# Fitting a nanobody to a greasy, charged sheet

How can one binder satisfy both oily and charged side chains? This site on the HMA domain-containing protein from Mesonia hippocampi mixes hydrophobic strands, a prominent arginine and an acidic loop.

Target: MIVAIFKTDIVQEKEAQEIVDQLKNKLPAYEINFDLEDCDNILRVYGTSDKTNFVVRFMSNMGFQCVPIL

Starting nanobody: QVQLQESGGGSVQAGGSLRLSCVASGSTSSIIVEDWYRQAPGKQRELVAGIILGRWTIYGDFVKGRFTISRDNAKNTVYLQMDSLKPEDTAVYYCAAITLTSSGEQYDYWGHGTQVTVSS

Predicted structure:
Amino acid sequence: MIVAIFKTDIVQEKEAQEIVDQLKNKLPAYEINFDLEDCDNILRVYGTSDKTNFVVRFMSNMGFQCVPIL
Amino acid sequence: QVQLQESGGGSVQAGGSLRLSCVASGSTSSIIVEDWYRQAPGKQRELVAGIILGRWTIYGDFVKGRFTISRDNAKNTVYLQMDSLKPEDTAVYYCAAITLTSSGEQYDYWGHGTQVTVSS
């Protein structure tokens, strides 16, 4: 199993939930979670393969910043 | 080579509280994620809470502020404080860790689980 961790510029819970729903549609067997309590707005993606580049591209296409920290 | 040992499970009435502990030993400096999972009979295992790089916390949607994950770095121990327990929280709770090697490989380690039973 592979975990990928990202800092994002997502601050609103509504947007975070929307992103989680869309990522789960693309990666249905993956665990996708946001933490907005920290100023880093952490996104966690955990599953069978490394999806770092996919997630960065996905978030960029939606107009959000997404920087891997692992 | 990480070993995880859970403790603190047991039986409690609805509305009660429990605190689970997970002690890590072995090559603990390589740990990047520490999680609590749960699995009820006939259900898939699900993430309860996690700590990322000892700093950022993540919670499963069903937690809704009832549980709190924390870490004591000096004891290499992760806690799950469970408040306002409901019968649907009845499950085996597992501690898990993910390590990252210097070559960039990740490995998963699991504890044996501790039973939590919440009666109405």
């Amino acid at each position: 199993m592979i975990v990928a961790i990202f800092k994002t510029d997502i601050v609103q819970e509504k947007e975070a939930q929307e992103i989680v729903d869309q990522l789960k549609n693309k990666l249905p067997a993956y665990e996708i979670n946001f933490d907005l309590e920290d100023c880093d707005n952490i996104l966690r993606v955990y599953g069978t393969s490394d999806k770092t580049n996919f997630v960065v591209r996905f978030m960029s296409n939606m107009g959000f910043q997404c920087v891997p920290i692992l | 080579q990480v070993q995880l040992q859970e403790s603190g499970g047991g039986s409690v009435q609805a509305g009660g509280s429990l605190r689970l502990s997970c002690v890590a030993s072995g090559s603990t400096s390589s740990i990047i994620v520490e999680d609590w999972y749960r699995q009820a009979p006939g259900k898939q295992r699900e993430l309860v809470a996690g700590i990322i790089l000892g700093r950022w916390t993540i919670y499963g949607d069903f937690v809704k502020g009832r549980f709190t994950i924390s870490r004591d770095n000096a004891k290499n121990t992760v806690y799950l404080q469970m408040d306002s327990l409901k019968p649907e929280d009845t499950a085996v709770y597992y501690c898990a860790a993910i390590t990252l090697t210097s070559s960039g490989e990740q490995y998963d380690y699991w504890g044996h689980g501790t039973q939590v039973t919440v009666s109405s």

All structures and outcomes here are computed, not measured. Numbering runs sequentially along each chain, without an antibody scheme. Mutations are always in the nanobody, and each mutant is compared with the parent sequence, the best design so far.

## 1. D35G/I98K

Nanobody Asp35 forms a salt bridge with target Arg44, while Ile98 in CDR3 rests on target Val3 and Tyr46. What do glycine and lysine do here?

Result: The pair is predicted to diminish binding, and no reliable pose emerges. Either the lost charge pair or a charge on the hydrophobic patch could be responsible.

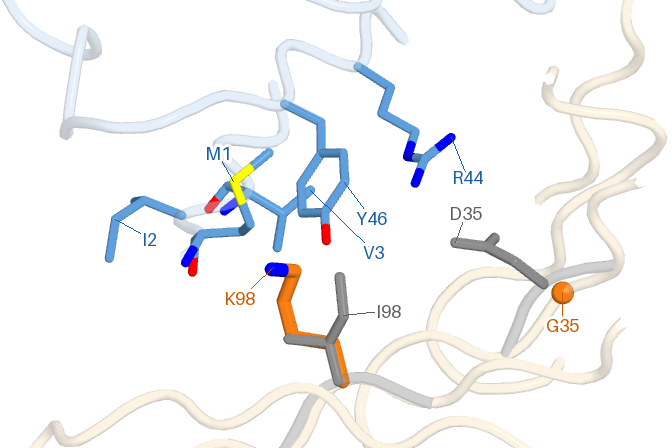
I98K/D35G overlaid on the earlier pose near target Val3, Arg44 and Tyr46, with old side chains gray, new ones orange and target residues blue. The close-ups each come from a single predicted structure, whose polar contacts are dashed; the description keeps to bonds found in a majority of the models.

## 2. T57K/Q106V

Thr57 in CDR2 grazes target Asp35. Gln106 in CDR3 contacts target Ile2 and Val3, hydrogen-bonding to the latter's backbone. How does changing both fare?

Result: Predicted binding is reduced, with uncertain docking. Valine's side chain cannot hydrogen-bond, but this mutant cannot separate the two effects.

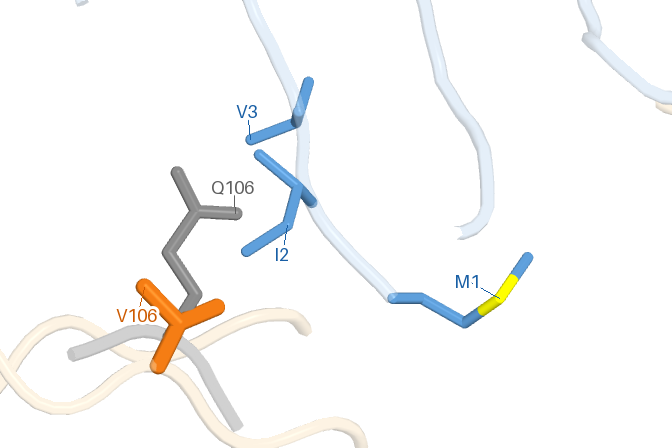
Q106V beside target Met1, Ile2 and Val3.

## 3. Q106W

Can tryptophan replace Gln106 against target Ile2 and Val3?

Result: The mutation is computed to be unfavorable and leaves the pose unresolved. This strand probably prefers a slender amide that can reach its backbone.

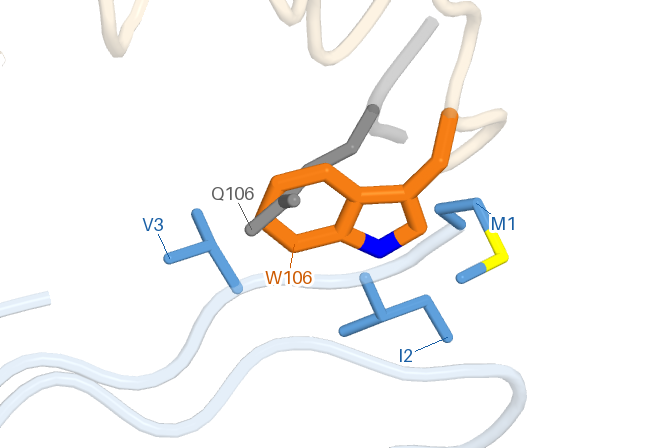
Q106W beside target Met1, Ile2 and Val3.

## 4. I98R

What happens when arginine replaces Ile98 on target Val3 and Tyr46?

Result: Arginine is predicted to be deleterious, yielding no dependable complex. As with lysine, a long, charged side chain likely suits this hydrophobic patch poorly.

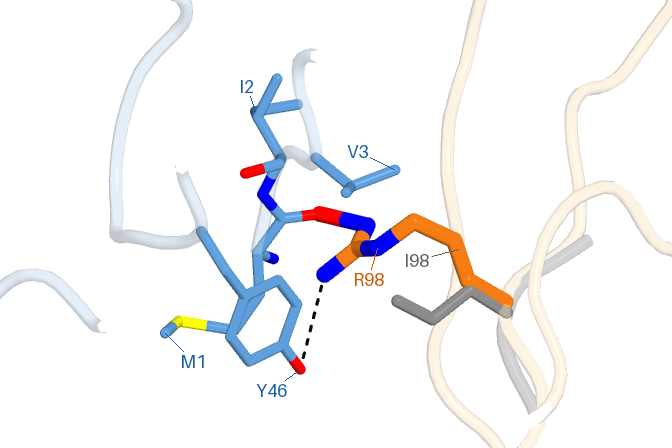
I98R near target Val3 and Tyr46.

## 5. D108S

Asp108 in CDR3 touches target Met1 and hydrogen-bonds to its backbone and to target Tyr46. What does serine change?

Result: It is predicted to boost binding, and D108S joins the parent sequence. Only the Tyr46 bond remains, so contacts do not explain the gain. Perhaps a neutral group costs less to shield from water.

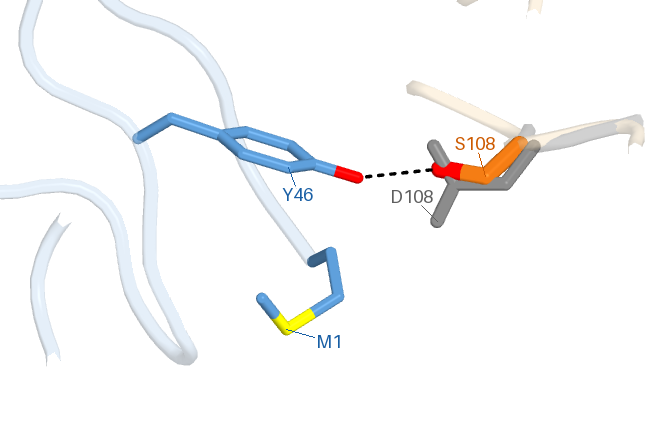
D108S with target Met1 and Tyr46.

## 6. V33L/D35T

In CDR1, Val33 meets target Val3 and Asp35 pairs with target Arg44. How do leucine and threonine compare?

Result: Together they are predicted to be highly damaging, with no trustworthy pose. Crowding by leucine, the missing negative charge, or both may contribute.

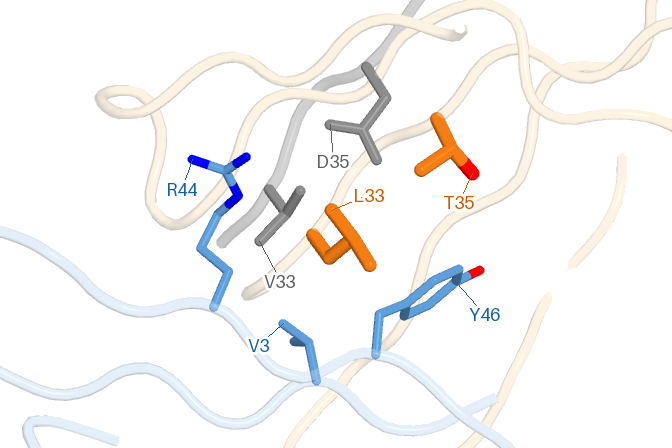
V33L/D35T near target Val3, Arg44 and Tyr46.

## 7. T57I

Thr57 only brushes target Asp35. Does isoleucine make a difference?

Result: Predicted binding is essentially unchanged, so threonine stays. Isoleucine makes the same faint contact, suggesting the hydroxyl contributes little.

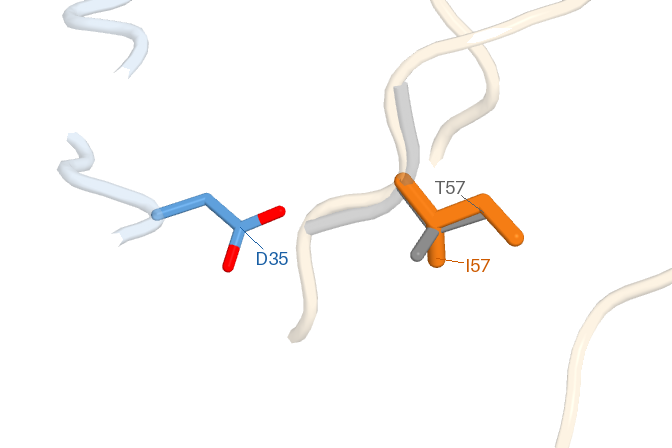
T57I beside target Asp35.

## 8. L53T

Leu53 in CDR2 leans on target Leu70. What follows if it becomes threonine?

Result: This is computed to be strongly unfavorable, and the pose becomes uncertain. A shorter, more polar side chain probably covers Leu70 poorly.

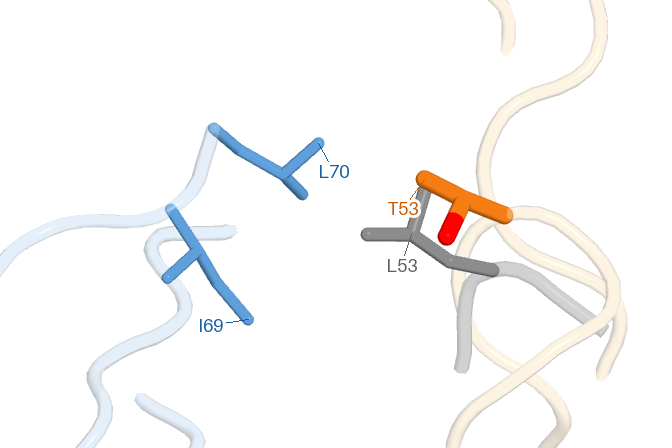
L53T near target Ile69 and Leu70.

## 9. L53D/I58V

Leu53 contacts target Leu70, and Ile58 in CDR2 lies across target Asn33, Asp35 and Arg44. What do aspartate and valine bring?

Result: Predicted binding is sharply reduced, without a credible pose. Aspartate seems ill-suited to a leucine partner, though the shorter valine may also matter.

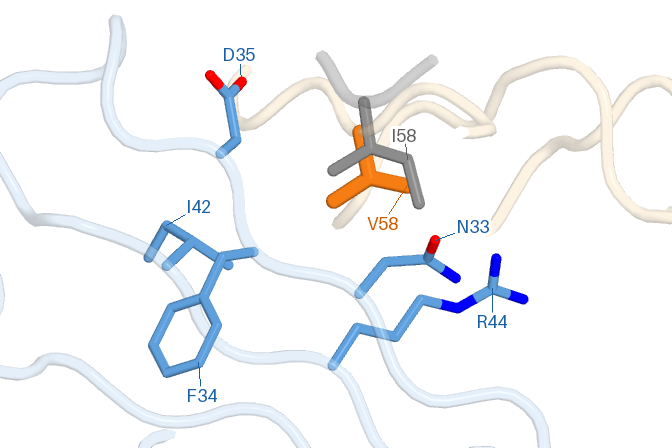
I58V among target Asn33, Phe34, Asp35, Ile42 and Arg44.

## 10. D35Y/S108H

Nanobody Asp35 pairs with target Arg44, and Ser108 hydrogen-bonds to target Tyr46. How do two rings fare in their place?

Result: They are predicted to be severely deleterious, and docking is unresolved. Either ring might crowd the interface, and tyrosine cannot preserve the salt bridge.

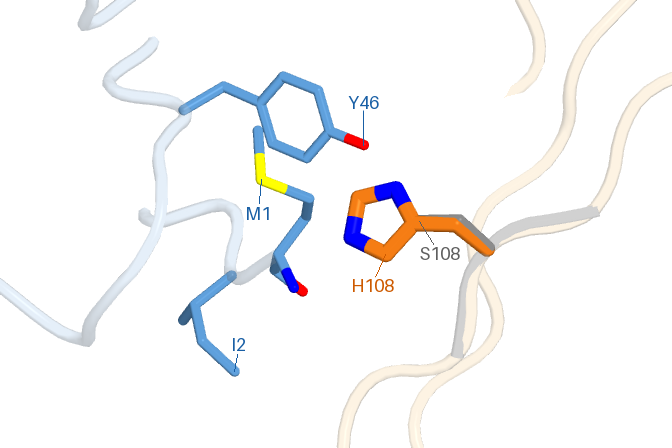
S108H overlaid on the earlier pose near target Met1, Ile2 and Tyr46.

## 11. T57K

Thr57 still just skims target Asp35. What does lysine do alone?

Result: Predicted binding is greatly improved, and T57K is carried forward. Lys57 makes a backbone hydrogen bond with target Asp35, which nanobody Trp56 now also touches. Nanobody Leu47, Leu53 and Trp56 lose packing against target Arg44, Leu70 and Lys7, respectively.

Positive charge plausibly complements the acidic surroundings, although Lys57 shows no salt bridge. In hindsight, Q106V is the likelier liability in mutant 2.

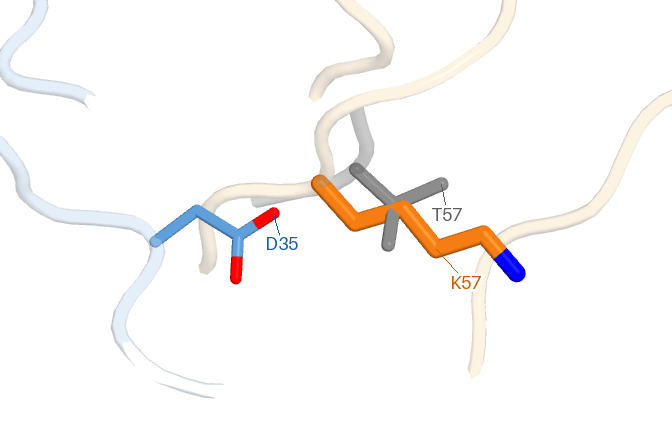
T57K beside target Asp35.

## 12. L53A/Y59H

Leu53 now only grazes target Ile69 and Leu70, and Tyr59 in CDR2 brushes target Asn33. What comes of alanine and histidine?

Result: The combination is predicted to diminish binding greatly. His59 gains a backbone hydrogen bond with target Asp35, but Trp56 loses contact with that residue and Ala53 has no stable partner. Leucine's bulk may still matter, though neither mutation is isolated.

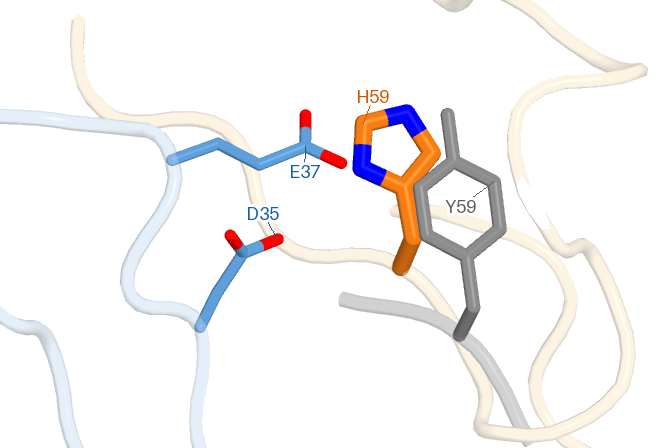
Y59H near target Asp35 and Glu37.

## 13. S108A

Ser108 hydrogen-bonds to target Tyr46. What if its hydroxyl goes?

Result: The change is predicted to be neutral, and serine is retained. Alanine scarcely reaches Tyr46, and nanobody Asp35 now sits near the like-charged target Glu31. The hydrogen bond appears dispensable.

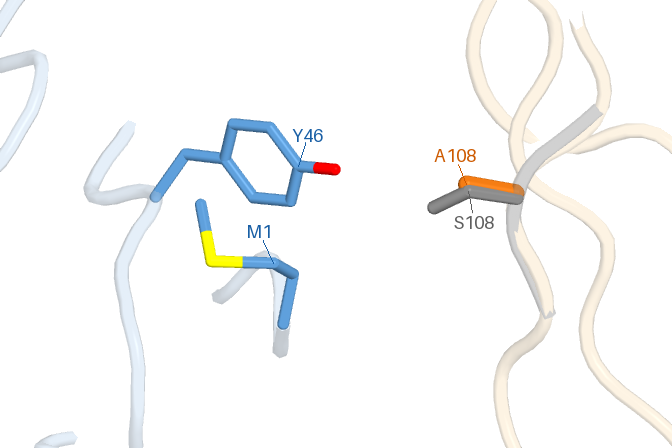
S108A with target Met1 and Tyr46.

## 14. I58F/I98V

Ile58 spans target Asn33, Phe34, Asp35 and Arg44, while Ile98 covers target Val3 and Tyr46. What if one grows and the other shrinks?

Result: The exchange is computed to be very unfavorable. Phe58 additionally reaches target Ile42, but Val98 loses Val3, and nanobody framework Tyr37 loses a hydrogen bond to Arg44. Either mutation could be spoiling a close fit.

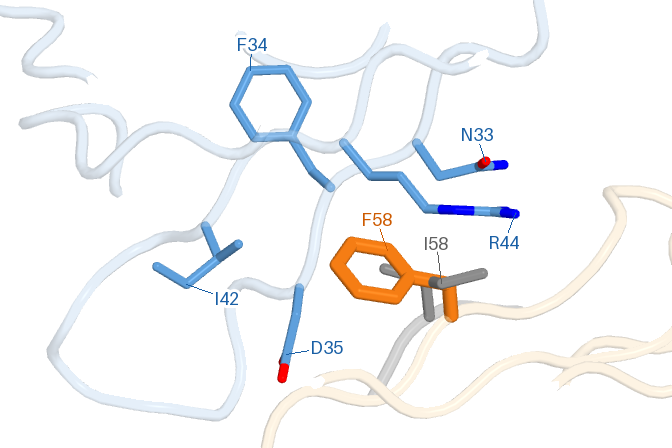
I58F among target Asn33, Phe34, Asp35, Ile42 and Arg44.

## 15. K57L

Lys57 has a backbone hydrogen bond with target Asp35. How does leucine compare?

Result: Leucine is predicted to be markedly damaging. The bond disappears, Trp56 leaves target Asp35, and the three packing contacts lost in mutant 11 return. The lost bond or the lost charge could explain this.

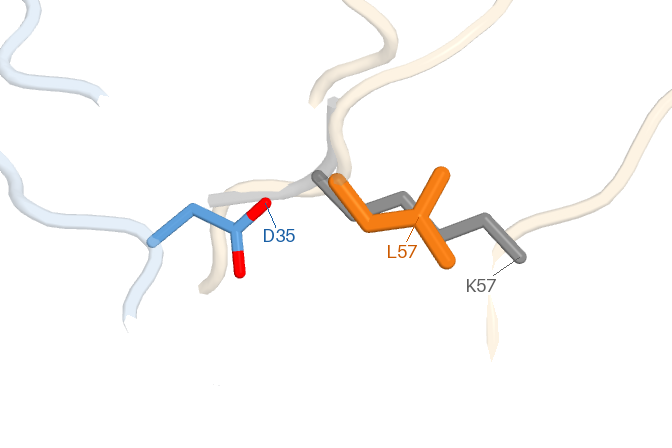
K57L beside target Asp35.

## 16. K57N

Can polar, uncharged asparagine stand in for Lys57 at target Asp35?

Result: Predicted binding is again greatly reduced. Nanobody Leu47 and Leu53 regain their packing, while Ile58 loses target Asp35. The backbone hydrogen bond survives, which points to lysine's charge or length as the important feature.

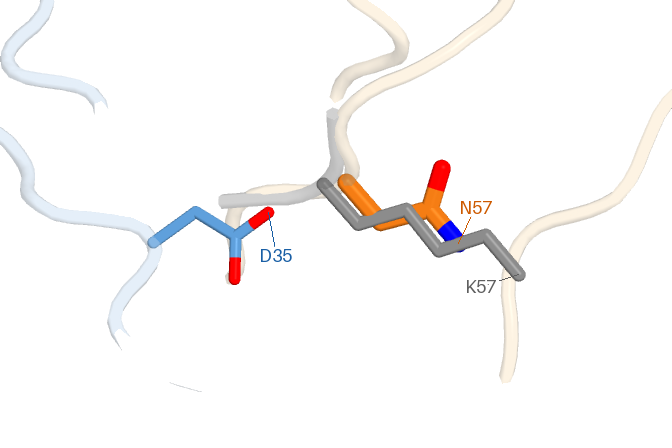
K57N beside target Asp35.

## 17. R55G/S108A

Arg55 in CDR2 forms salt bridges with target Asp38 and Asp40, and Ser108 bonds to target Tyr46. What happens when both are trimmed?

Result: This mutant is predicted to be strongly deleterious. Gly55 makes no lasting contact, and Ala108 only skims Tyr46. Trp56 loses its packing on target Asp35 and its hydrogen bond to Asp38, although Leu53 regains target Leu70. Since S108A alone is computed to be neutral, losing arginine is the likely cause.

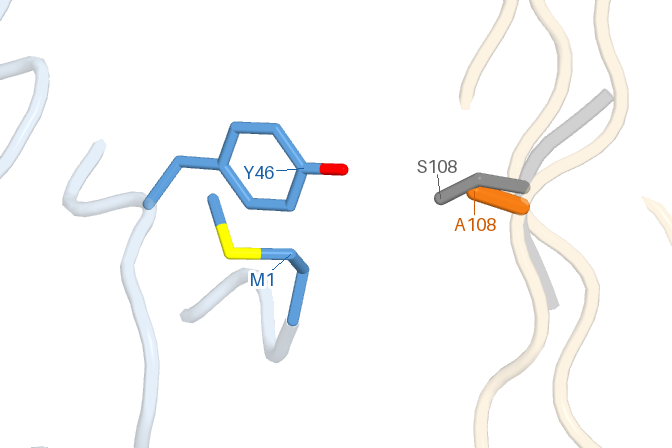
S108A near target Met1 and Tyr46.

## 18. V33T/W56Y

Val33 touches target Val3. Trp56 in CDR2 contacts target Asp35, Asp38, Asp40, Ile42 and Ile69, hydrogen-bonding to Asp38 and Asp40. How do threonine and tyrosine perform?

Result: The pair is predicted to be advantageous, and both are kept. Thr33 still meets Val3. Tyr56 retains most contacts but gives up Ile69 and the Asp38 hydrogen bond, while Ser108 loses its bond to target Tyr46. These contacts do not explain the gain, and neither mutation can be credited alone.

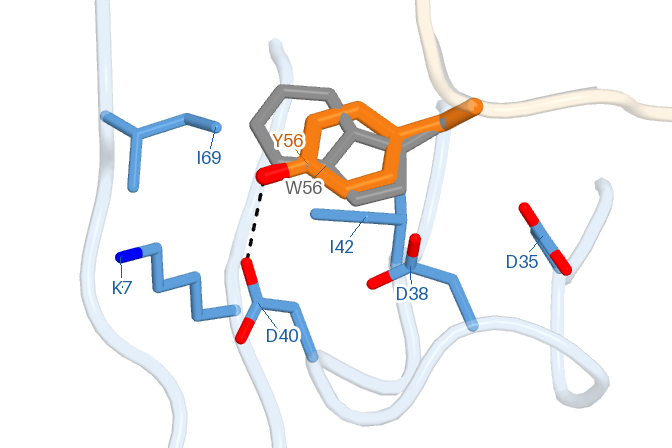
W56Y among target Lys7, Asp35, Asp38, Asp40, Ile42 and Ile69.

## What this target wants

The best design carries V33T/W56Y/T57K/D108S. Its modelled interface is confident, and its predicted binding is greatly improved over the start.

Final nanobody: QVQLQESGGGSVQAGGSLRLSCVASGSTSSIITEDWYRQAPGKQRELVAGIILGRYKIYGDFVKGRFTISRDNAKNTVYLQMDSLKPEDTAVYYCAAITLTSSGEQYSYWGHGTQVTVSS

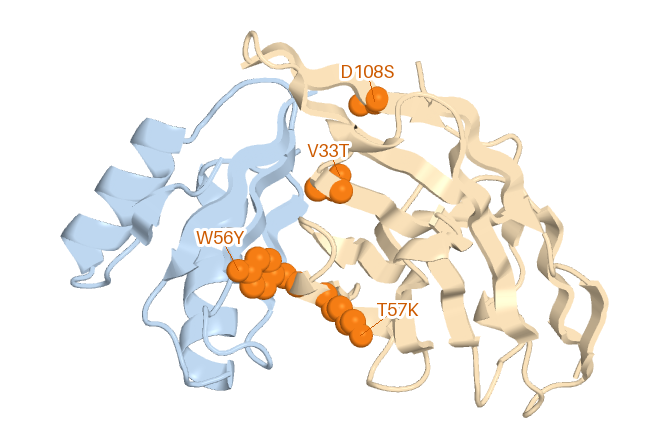
The final complex, with the target pale blue, the nanobody pale orange and mutated side chains as orange spheres.

The predictions favor a CDR2 that brings positive charge to the acidic region: Arg55 for target Asp38 and Asp40, and Lys57 beside target Asp35, with an aromatic hydrogen-bond donor between them.

They also favor aliphatic nanobody side chains nearby: Ile32 and Leu53 on target Leu70, Ile52 and Ile58 around target Arg44, and Ile98 on target Val3 and Tyr46. Nanobody Gln106 hydrogen-bonds to the target's Val3 backbone, and Tyr37 to target Glu31 and Arg44. Position 108 does best small and neutral.

The predictions argue against positive charge at 98, tryptophan or valine at 106, small or polar residues at 53, and removing the charges at 55 or 57. Nanobody Asp35 is prudently kept, although it is never mutated alone and its salt bridge is not among the final contacts.